# Designing a minibinder against a plasmid stabilization protein

The target was a plasmid stabilization protein from Pseudomonadota.

Target sequence: MPHLTFAVSAQRDLDRLRRFLLEKNPLAAKRATQAIKMHTSALTTAPEMGRPSDTIAGVRELLVPFGDAGYIVRYGYNERRDEVFILRVWHQKETGY

Starting binder: NLKEKEKKKEATFKIMLDILAQKVKDGEVSEEDGKKVKKRIVNLYNSPEALEILAPMDLRALRFVVQQMADQ

Predicted starting complex, target first:
Amino acid sequence: MPHLTFAVSAQRDLDRLRRFLLEKNPLAAKRATQAIKMHTSALTTAPEMGRPSDTIAGVRELLVPFGDAGYIVRYGYNERRDEVFILRVWHQKETGY
Amino acid sequence: NLKEKEKKKEATFKIMLDILAQKVKDGEVSEEDGKKVKKRIVNLYNSPEALEILAPMDLRALRFVVQQMADQ
């Protein structure tokens, strides 16, 4: 079974997203966190479910639906190491993605 | 700010090339594949998304991405 690893950048992303939601709607923060964890955990059984990045060879992006929009998880799967590596997580409405 | 992101983009680009060079030296990546991956790193650096992609990455993420490029 693949190992699931979160890069430091992805951990910072999750902290930023959670803090933003906690100020607005604590229940949404919990539900968003759970949705992201559920979808990223599914990558350990279906690592190719995200679509390939047009920009970074060997990297994929997974849509995590949530409310009217969702989150994007940028990740890669390395077959040799049997590892799913989560690089970034951001909200679809964020600038710069 | 934009100047800081450009500085990080430049630094990250150089780190990716260093990681690649070490992987080729160590035999983890062939010299031929090294040339392929170098082209991919340069293309990423020159892409309009480079600032967003490269500025926030840490070293472990950069090592992973370089290896992913090599495995493709």

All structures and changes in binding described here were predicted, not measured.

## 1. Binder position 64

The first trial put methionine in place of Phe64, a helix 4 residue that rested on the target's Gly76, Asn78 and Phe85. In this variant, the predicted interaction was greatly weakened. No reliable pose emerged, suggesting that a flexible chain could not substitute for the flat ring.

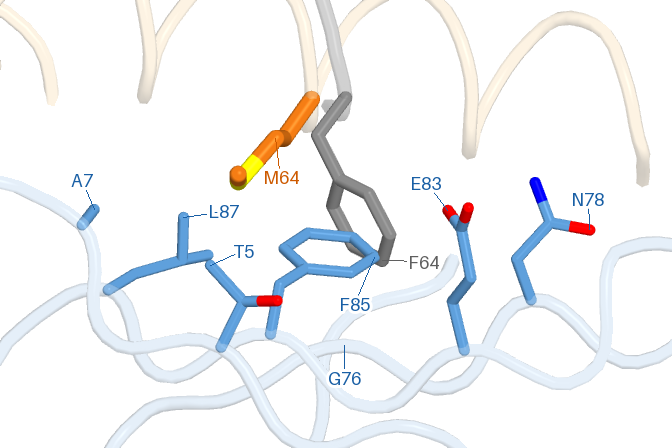
Methionine in place of Phe64 near target Gly76, Asn78 and Phe85, with the old side chain gray, the new orange and target residues blue. These views use one predicted model apiece and draw its polar contacts as dashes; the discussion ignores those that don't recur across predictions.

## 2. Binder positions 57 and 68

Proline went in place of loop residue Met57, which grazed target Ile56, and glutamate in place of Gln68, which hydrogen-bonded to target Asn78 and the Gly58 and Tyr77 backbones. The pair likely made a much looser binder than the baseline, the best design so far. Its placement was uncertain, but glutamate lacks the amide hydrogens that backbone carbonyls accept.

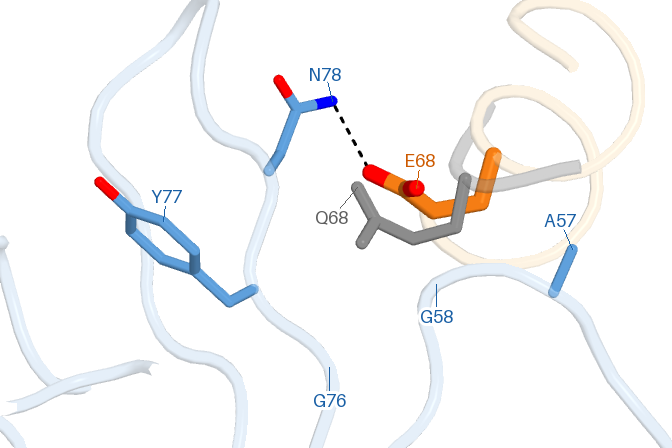
Glutamate in place of Gln68, near target Gly58, Tyr77 and Asn78.

## 3. Binder positions 58 and 68

The binder received alanine in place of Gln68 and glutamine in place of Asp58, whose loop position let it hydrogen-bond to the target's Val8 and Ser9 backbones. Severe impairment of binding was predicted. No dependable pose was found, and either replacement might have removed a polar anchor.

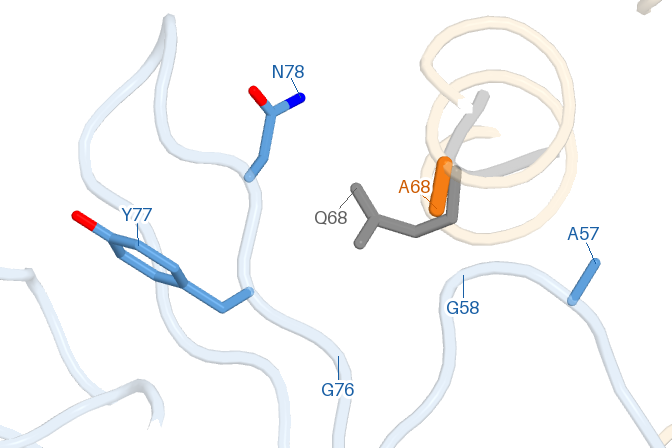
Alanine in place of Gln68, near target Gly58, Tyr77 and Asn78.

## 4. Binder positions 52 and 72

This trial put valine in place of Glu52, which contacted target Tyr97 and formed a salt bridge with Arg74, and asparagine in place of Gln72, which lay against target Ala57 and Gly58. The modelled interaction was roughly preserved. Val52 met target Gly96 and Asn72 kept Gly58, so the salt bridge seemed dispensable. The baseline stayed unchanged.

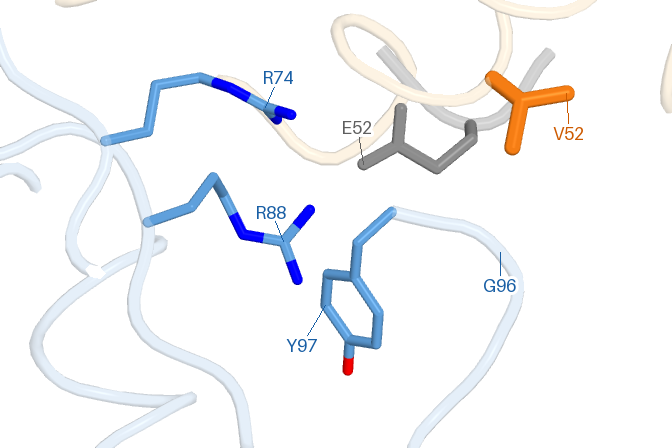
Valine in place of Glu52, near target Arg74, Gly96 and Tyr97.

## 5. Binder position 67

Arginine went in place of Gln67, which brushed target Asn78 and Arg80 from helix 4. This likely made the binder neither tighter nor looser, and it was not kept. Arg67 approached the like-charged target Arg81, a cost perhaps offset by the binder's Phe64 reaching target Glu83.

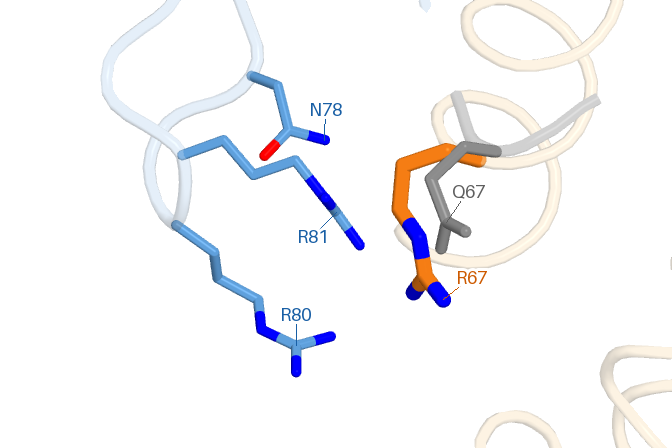
Arginine in place of Gln67, near target Asn78, Arg80 and Arg81.

## 6. Binder position 65

The replacement was leucine in place of Val65, which sat against target Leu87. The predicted consequence was impaired binding. Leu65 only skimmed target Ile56, Val59 and Leu87, and the binder's Ile53 lost target Thr55. The larger side chain probably fitted this hydrophobic patch less well.

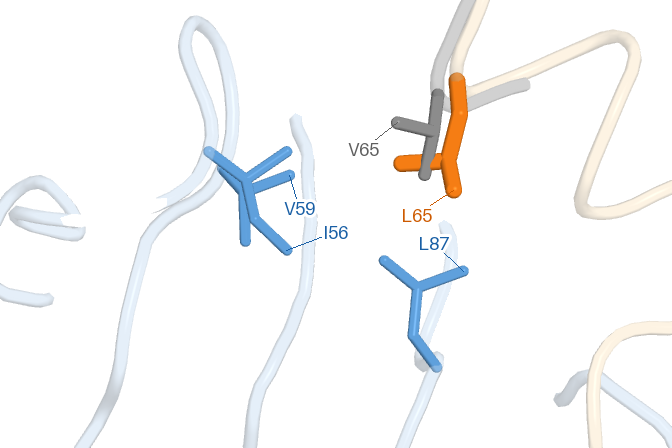
Leucine in place of Val65, near target Ile56, Val59 and Leu87.

## 7. Binder positions 52 and 58

Leucine went in place of Glu52, the partner of target Arg74, and threonine in place of Asp58, which held the target's Val8 and Ser9 backbones. The computed interaction was greatly weakened. Leu52 hardly reached target Gly96, while Thr58 touched Val8 without hydrogen bonding. Since trial 4 tolerated losing the salt bridge, the missing backbone bonds were the likelier cause.

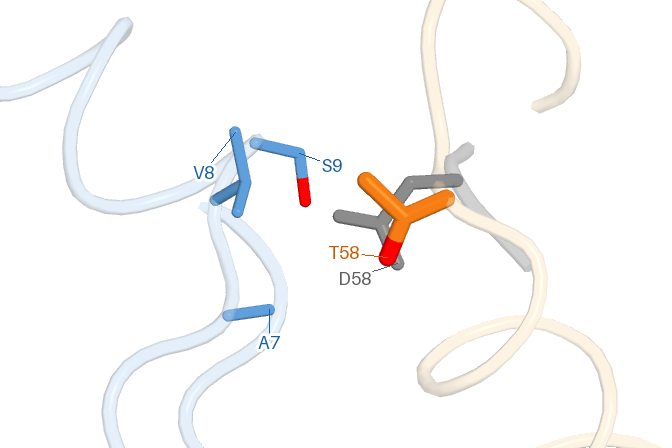
Threonine in place of Asp58, near target Val8 and Ser9.

## 8. Binder positions 64 and 71

Tyrosine went in place of both Phe64, on the target's strands, and Asp71, which hydrogen-bonded to target Asn78 and paired with Arg80. Together they likely loosened binding. Tyr64 kept the ring's contacts and added hydrogen bonds to the target's Gly76 and Asn78 backbones. However, Tyr71 merely leaned on Arg80, and the binder's Gln68 lost its bond to Asn78, losses that may have outweighed the gains.

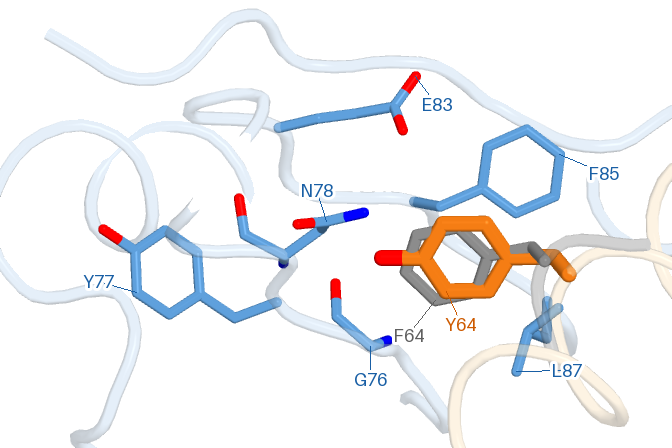
Tyrosine in place of Phe64, near target Gly76, Asn78 and Phe85.

## 9. Binder positions 49 and 63

The binder received arginine in place of loop residue Glu49, which grazed target Thr55, and glutamate in place of Arg63, which had no lasting target contact. Enhanced binding was predicted, and this became the baseline. Arg49 hydrogen-bonded to the target's Tyr97 backbone, and Glu63 formed a salt bridge with target Arg81. Either could have helped, the acid plausibly by complementing an arginine-rich patch.

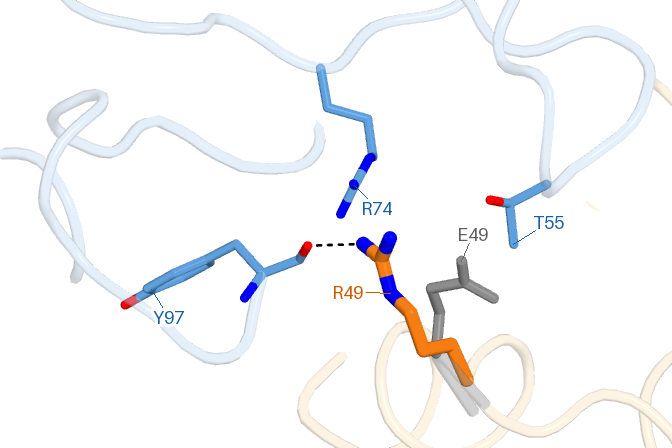
Arginine in place of Glu49, near target Thr55, Arg74 and Tyr97.

## 10. Binder positions 58 and 68

This trial put tyrosine in place of Asp58, bonded to the target's Val8 backbone, and leucine in place of Gln68, bonded to target Gly58, Tyr77 and Asn78. The predicted interaction was greatly weakened. No trustworthy pose resulted, perhaps because neither replacement could reproduce those hydrogen bonds.

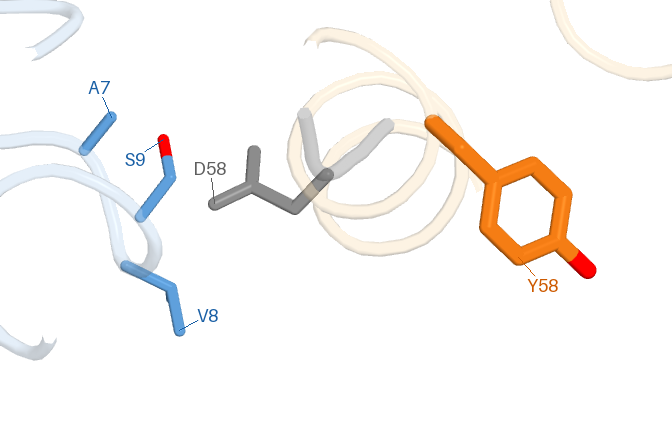
Tyrosine in place of Asp58, overlaid on the earlier design's pose near target Val8 and Ser9.

## 11. Binder positions 54 and 67

Glycine went in place of Leu54, which contacted target Ile56 from helix 3, and aspartate in place of Gln67, which lay against target Arg81. The result was likely a looser binder. Gly54 made no lasting contact, and Asp67 paired with Arg81 while the binder's Glu63 let go. One salt bridge was apparently traded for another, and glycine may have destabilized the helix.

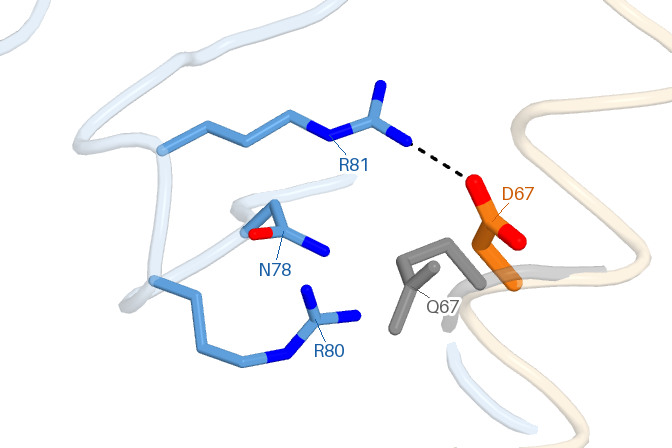
Aspartate in place of Gln67, near target Arg80 and Arg81.

## 12. Binder positions 63 and 71

The replacements were proline in place of Glu63 and asparagine in place of Asp71, the salt-bridge partners of target Arg81 and Arg80, respectively. The predicted consequence was severe impairment. The binder could not be placed reliably, possibly because both charges vanished and proline disturbed helix 4.

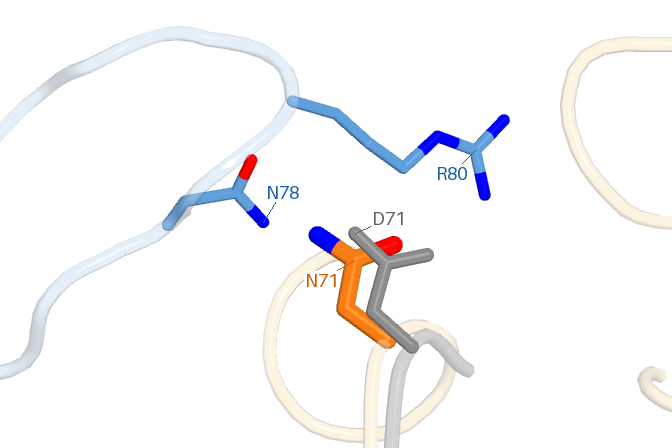
Asparagine in place of Asp71, overlaid on the earlier design's pose near target Asn78 and Arg80.

## 13. Binder positions 40 and 42

In helix 2, tyrosine went in place of Arg40, which now only brushed target Ala57, and threonine in place of Val42, which had no stable target contact. The modelled interaction was strengthened, and both were carried forward. Tyr40 lay against Ala57 and hydrogen-bonded to its backbone, while the binder's Ile53 regained target Thr55 and Ile56. Thr42 stayed out of contact, making tyrosine the likelier contributor, though it was never tested alone.

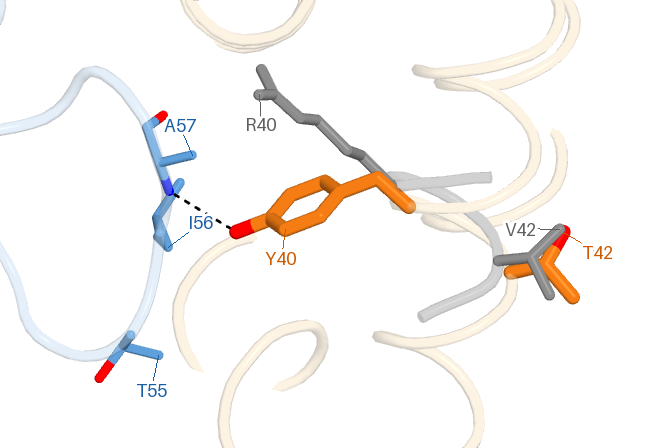
Tyrosine in place of Arg40 and threonine in place of Val42, with target Thr55, Ile56 and Ala57.

## 14. Binder positions 50 and 64

Serine went in place of Ala50, which skimmed target Thr55, and glutamine in place of Phe64, which covered target Gly76, Asn78 and Phe85. These likely made a far looser binder. Ser50 lost contact, and Gln64 hydrogen-bonded to target Glu83 but retained only Phe85 of the ring's partners. A polar bond seemed poor compensation for aromatic packing.

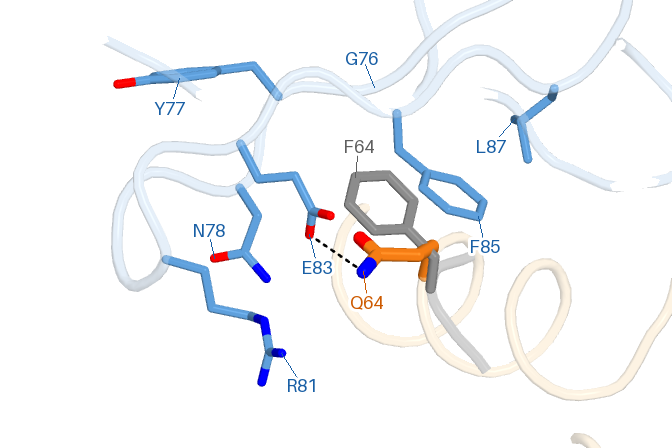
Glutamine in place of Phe64, near target Glu83 and Phe85.

## 15. Binder positions 58 and 64

The binder received proline in place of Asp58, beside target Val8 and Ser9, and tryptophan in place of Phe64, on the target's strands. Greatly impaired binding was predicted, with no convincing pose. Proline's side chain cannot hydrogen-bond and tryptophan may have been too bulky, but their effects could not be separated.

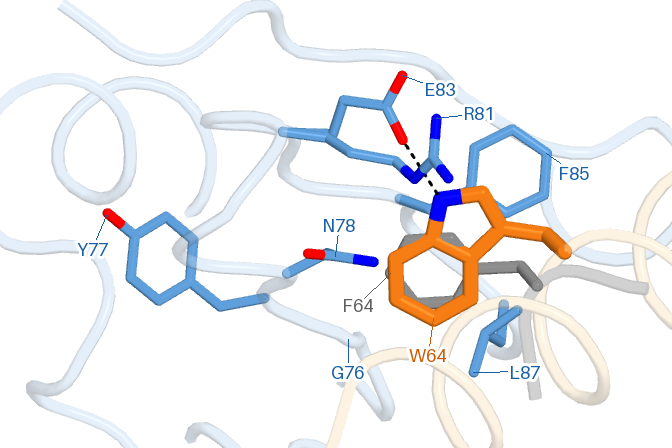
Tryptophan in place of Phe64, near target Gly76, Asn78 and Phe85.

## 16. Binder positions 49 and 68

Glutamate returned in place of Arg49, which hydrogen-bonded to target Thr55 and Tyr97, and arginine went in place of Gln68, bonded to target Gly58, Tyr77 and Asn78. The computed interaction was weakened. Glu49 lost both bonds. Arg68 kept the backbone bonds, but neither it nor the binder's Asp71 bonded to Asn78. Remaining a hydrogen-bond donor may have limited the damage.

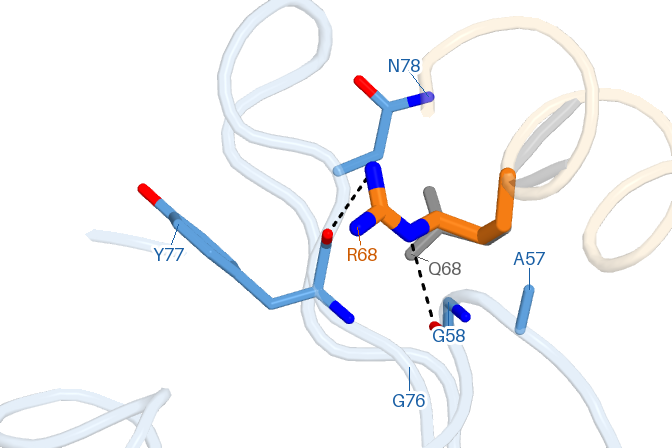
Arginine in place of Gln68, near target Gly58, Tyr77 and Asn78.

## 17. Binder position 51

Valine went in place of Leu51, a helix 3 residue without persistent target contact. This likely made a tighter binder, which became the baseline. Val51 also stayed clear of the target, although the binder's Phe64 gained target Glu83. The contacts did not readily explain the result.

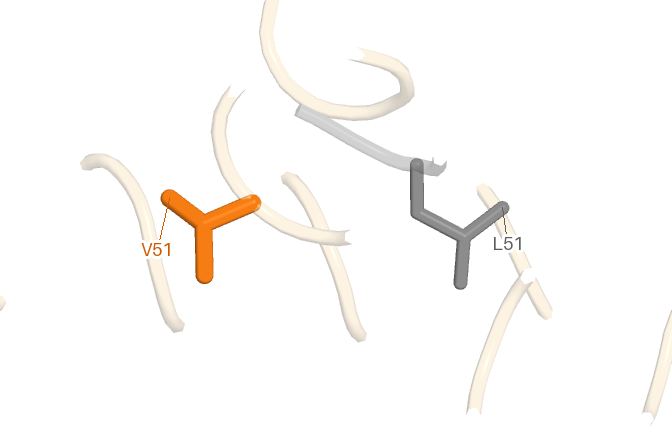
Valine in place of Leu51, with the old binder overlaid on the new pose and no target residue close enough to draw.

## 18. Binder position 64

The replacement was leucine in place of Phe64, which now spanned target Gly76, Tyr77, Asn78, Glu83 and Phe85. Severe impairment was the predicted result. Leu64 reached only Phe85, and the binder's Asp58 lost target Val8. Hydrophobicity without the ring's breadth was apparently insufficient.

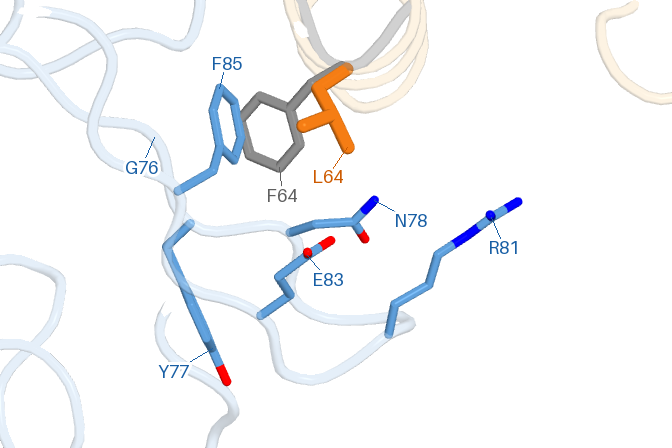
Leucine in place of Phe64, near target Gly76, Asn78 and Phe85.

## 19. Binder positions 58 and 64

Proline went in place of Asp58, bonded to the target's Val8 backbone, and alanine in place of Phe64, spread across the target's strands. The predicted interaction was greatly weakened. No credible pose remained, consistent with removing two anchors at once.

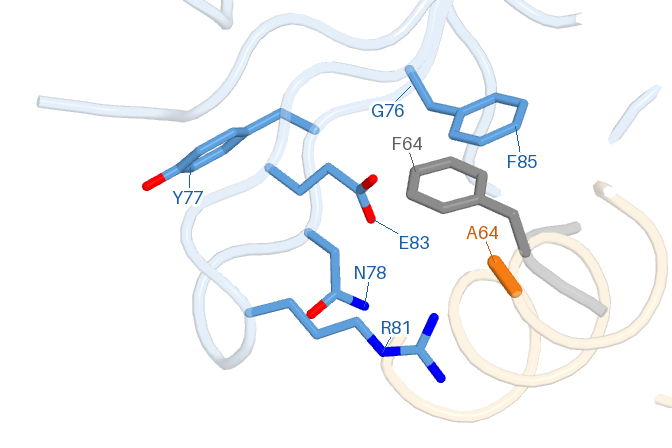
Alanine in place of Phe64, overlaid on the earlier design's pose near target Gly76, Asn78 and Phe85.

## The best design

The design from trial 17 was best overall, carrying Tyr40, Thr42, Arg49, Val51 and Glu63. It was predicted to bind far better than the starting binder, with a confidently modelled interface.

Final binder: NLKEKEKKKEATFKIMLDILAQKVKDGEVSEEDGKKVKKYITNLYNSPRAVEILAPMDLRALEFVVQQMADQ

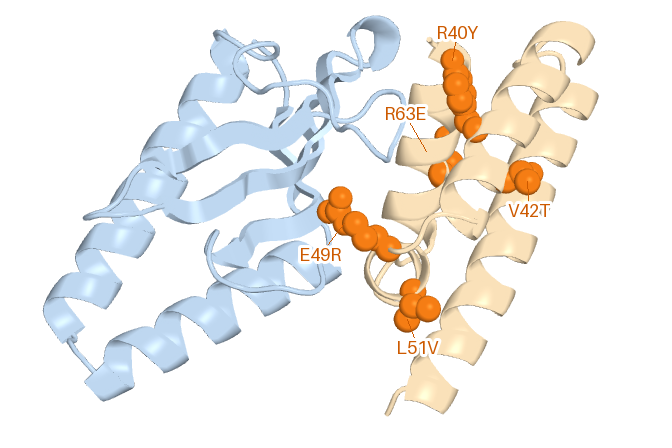
The final complex, with the target pale blue, the binder pale orange and side chains that differ from the start as orange spheres.

## What the target wanted

The predictions favored an interface centered on the binder's helix 4, with phenylalanine at 64 covering the target's strands and compact valine at 65 against target Leu87. They also favored glutamine at 68 and aspartate at 58 for hydrogen bonds to the target's backbone, and acids at 63 and 71 facing target Arg81 and Arg80. At the edges, arginine at 49 and tyrosine at 40 added backbone bonds. Evidence for these polar positions came only from paired replacements. Valine at 51 helped without direct contact.

The predictions argued against nonaromatic residues at 64, leucine at 65 and surrendering the hydrogen bonds at 58 and 68. Proline and glycine replacements appeared only in poorer variants, though never alone.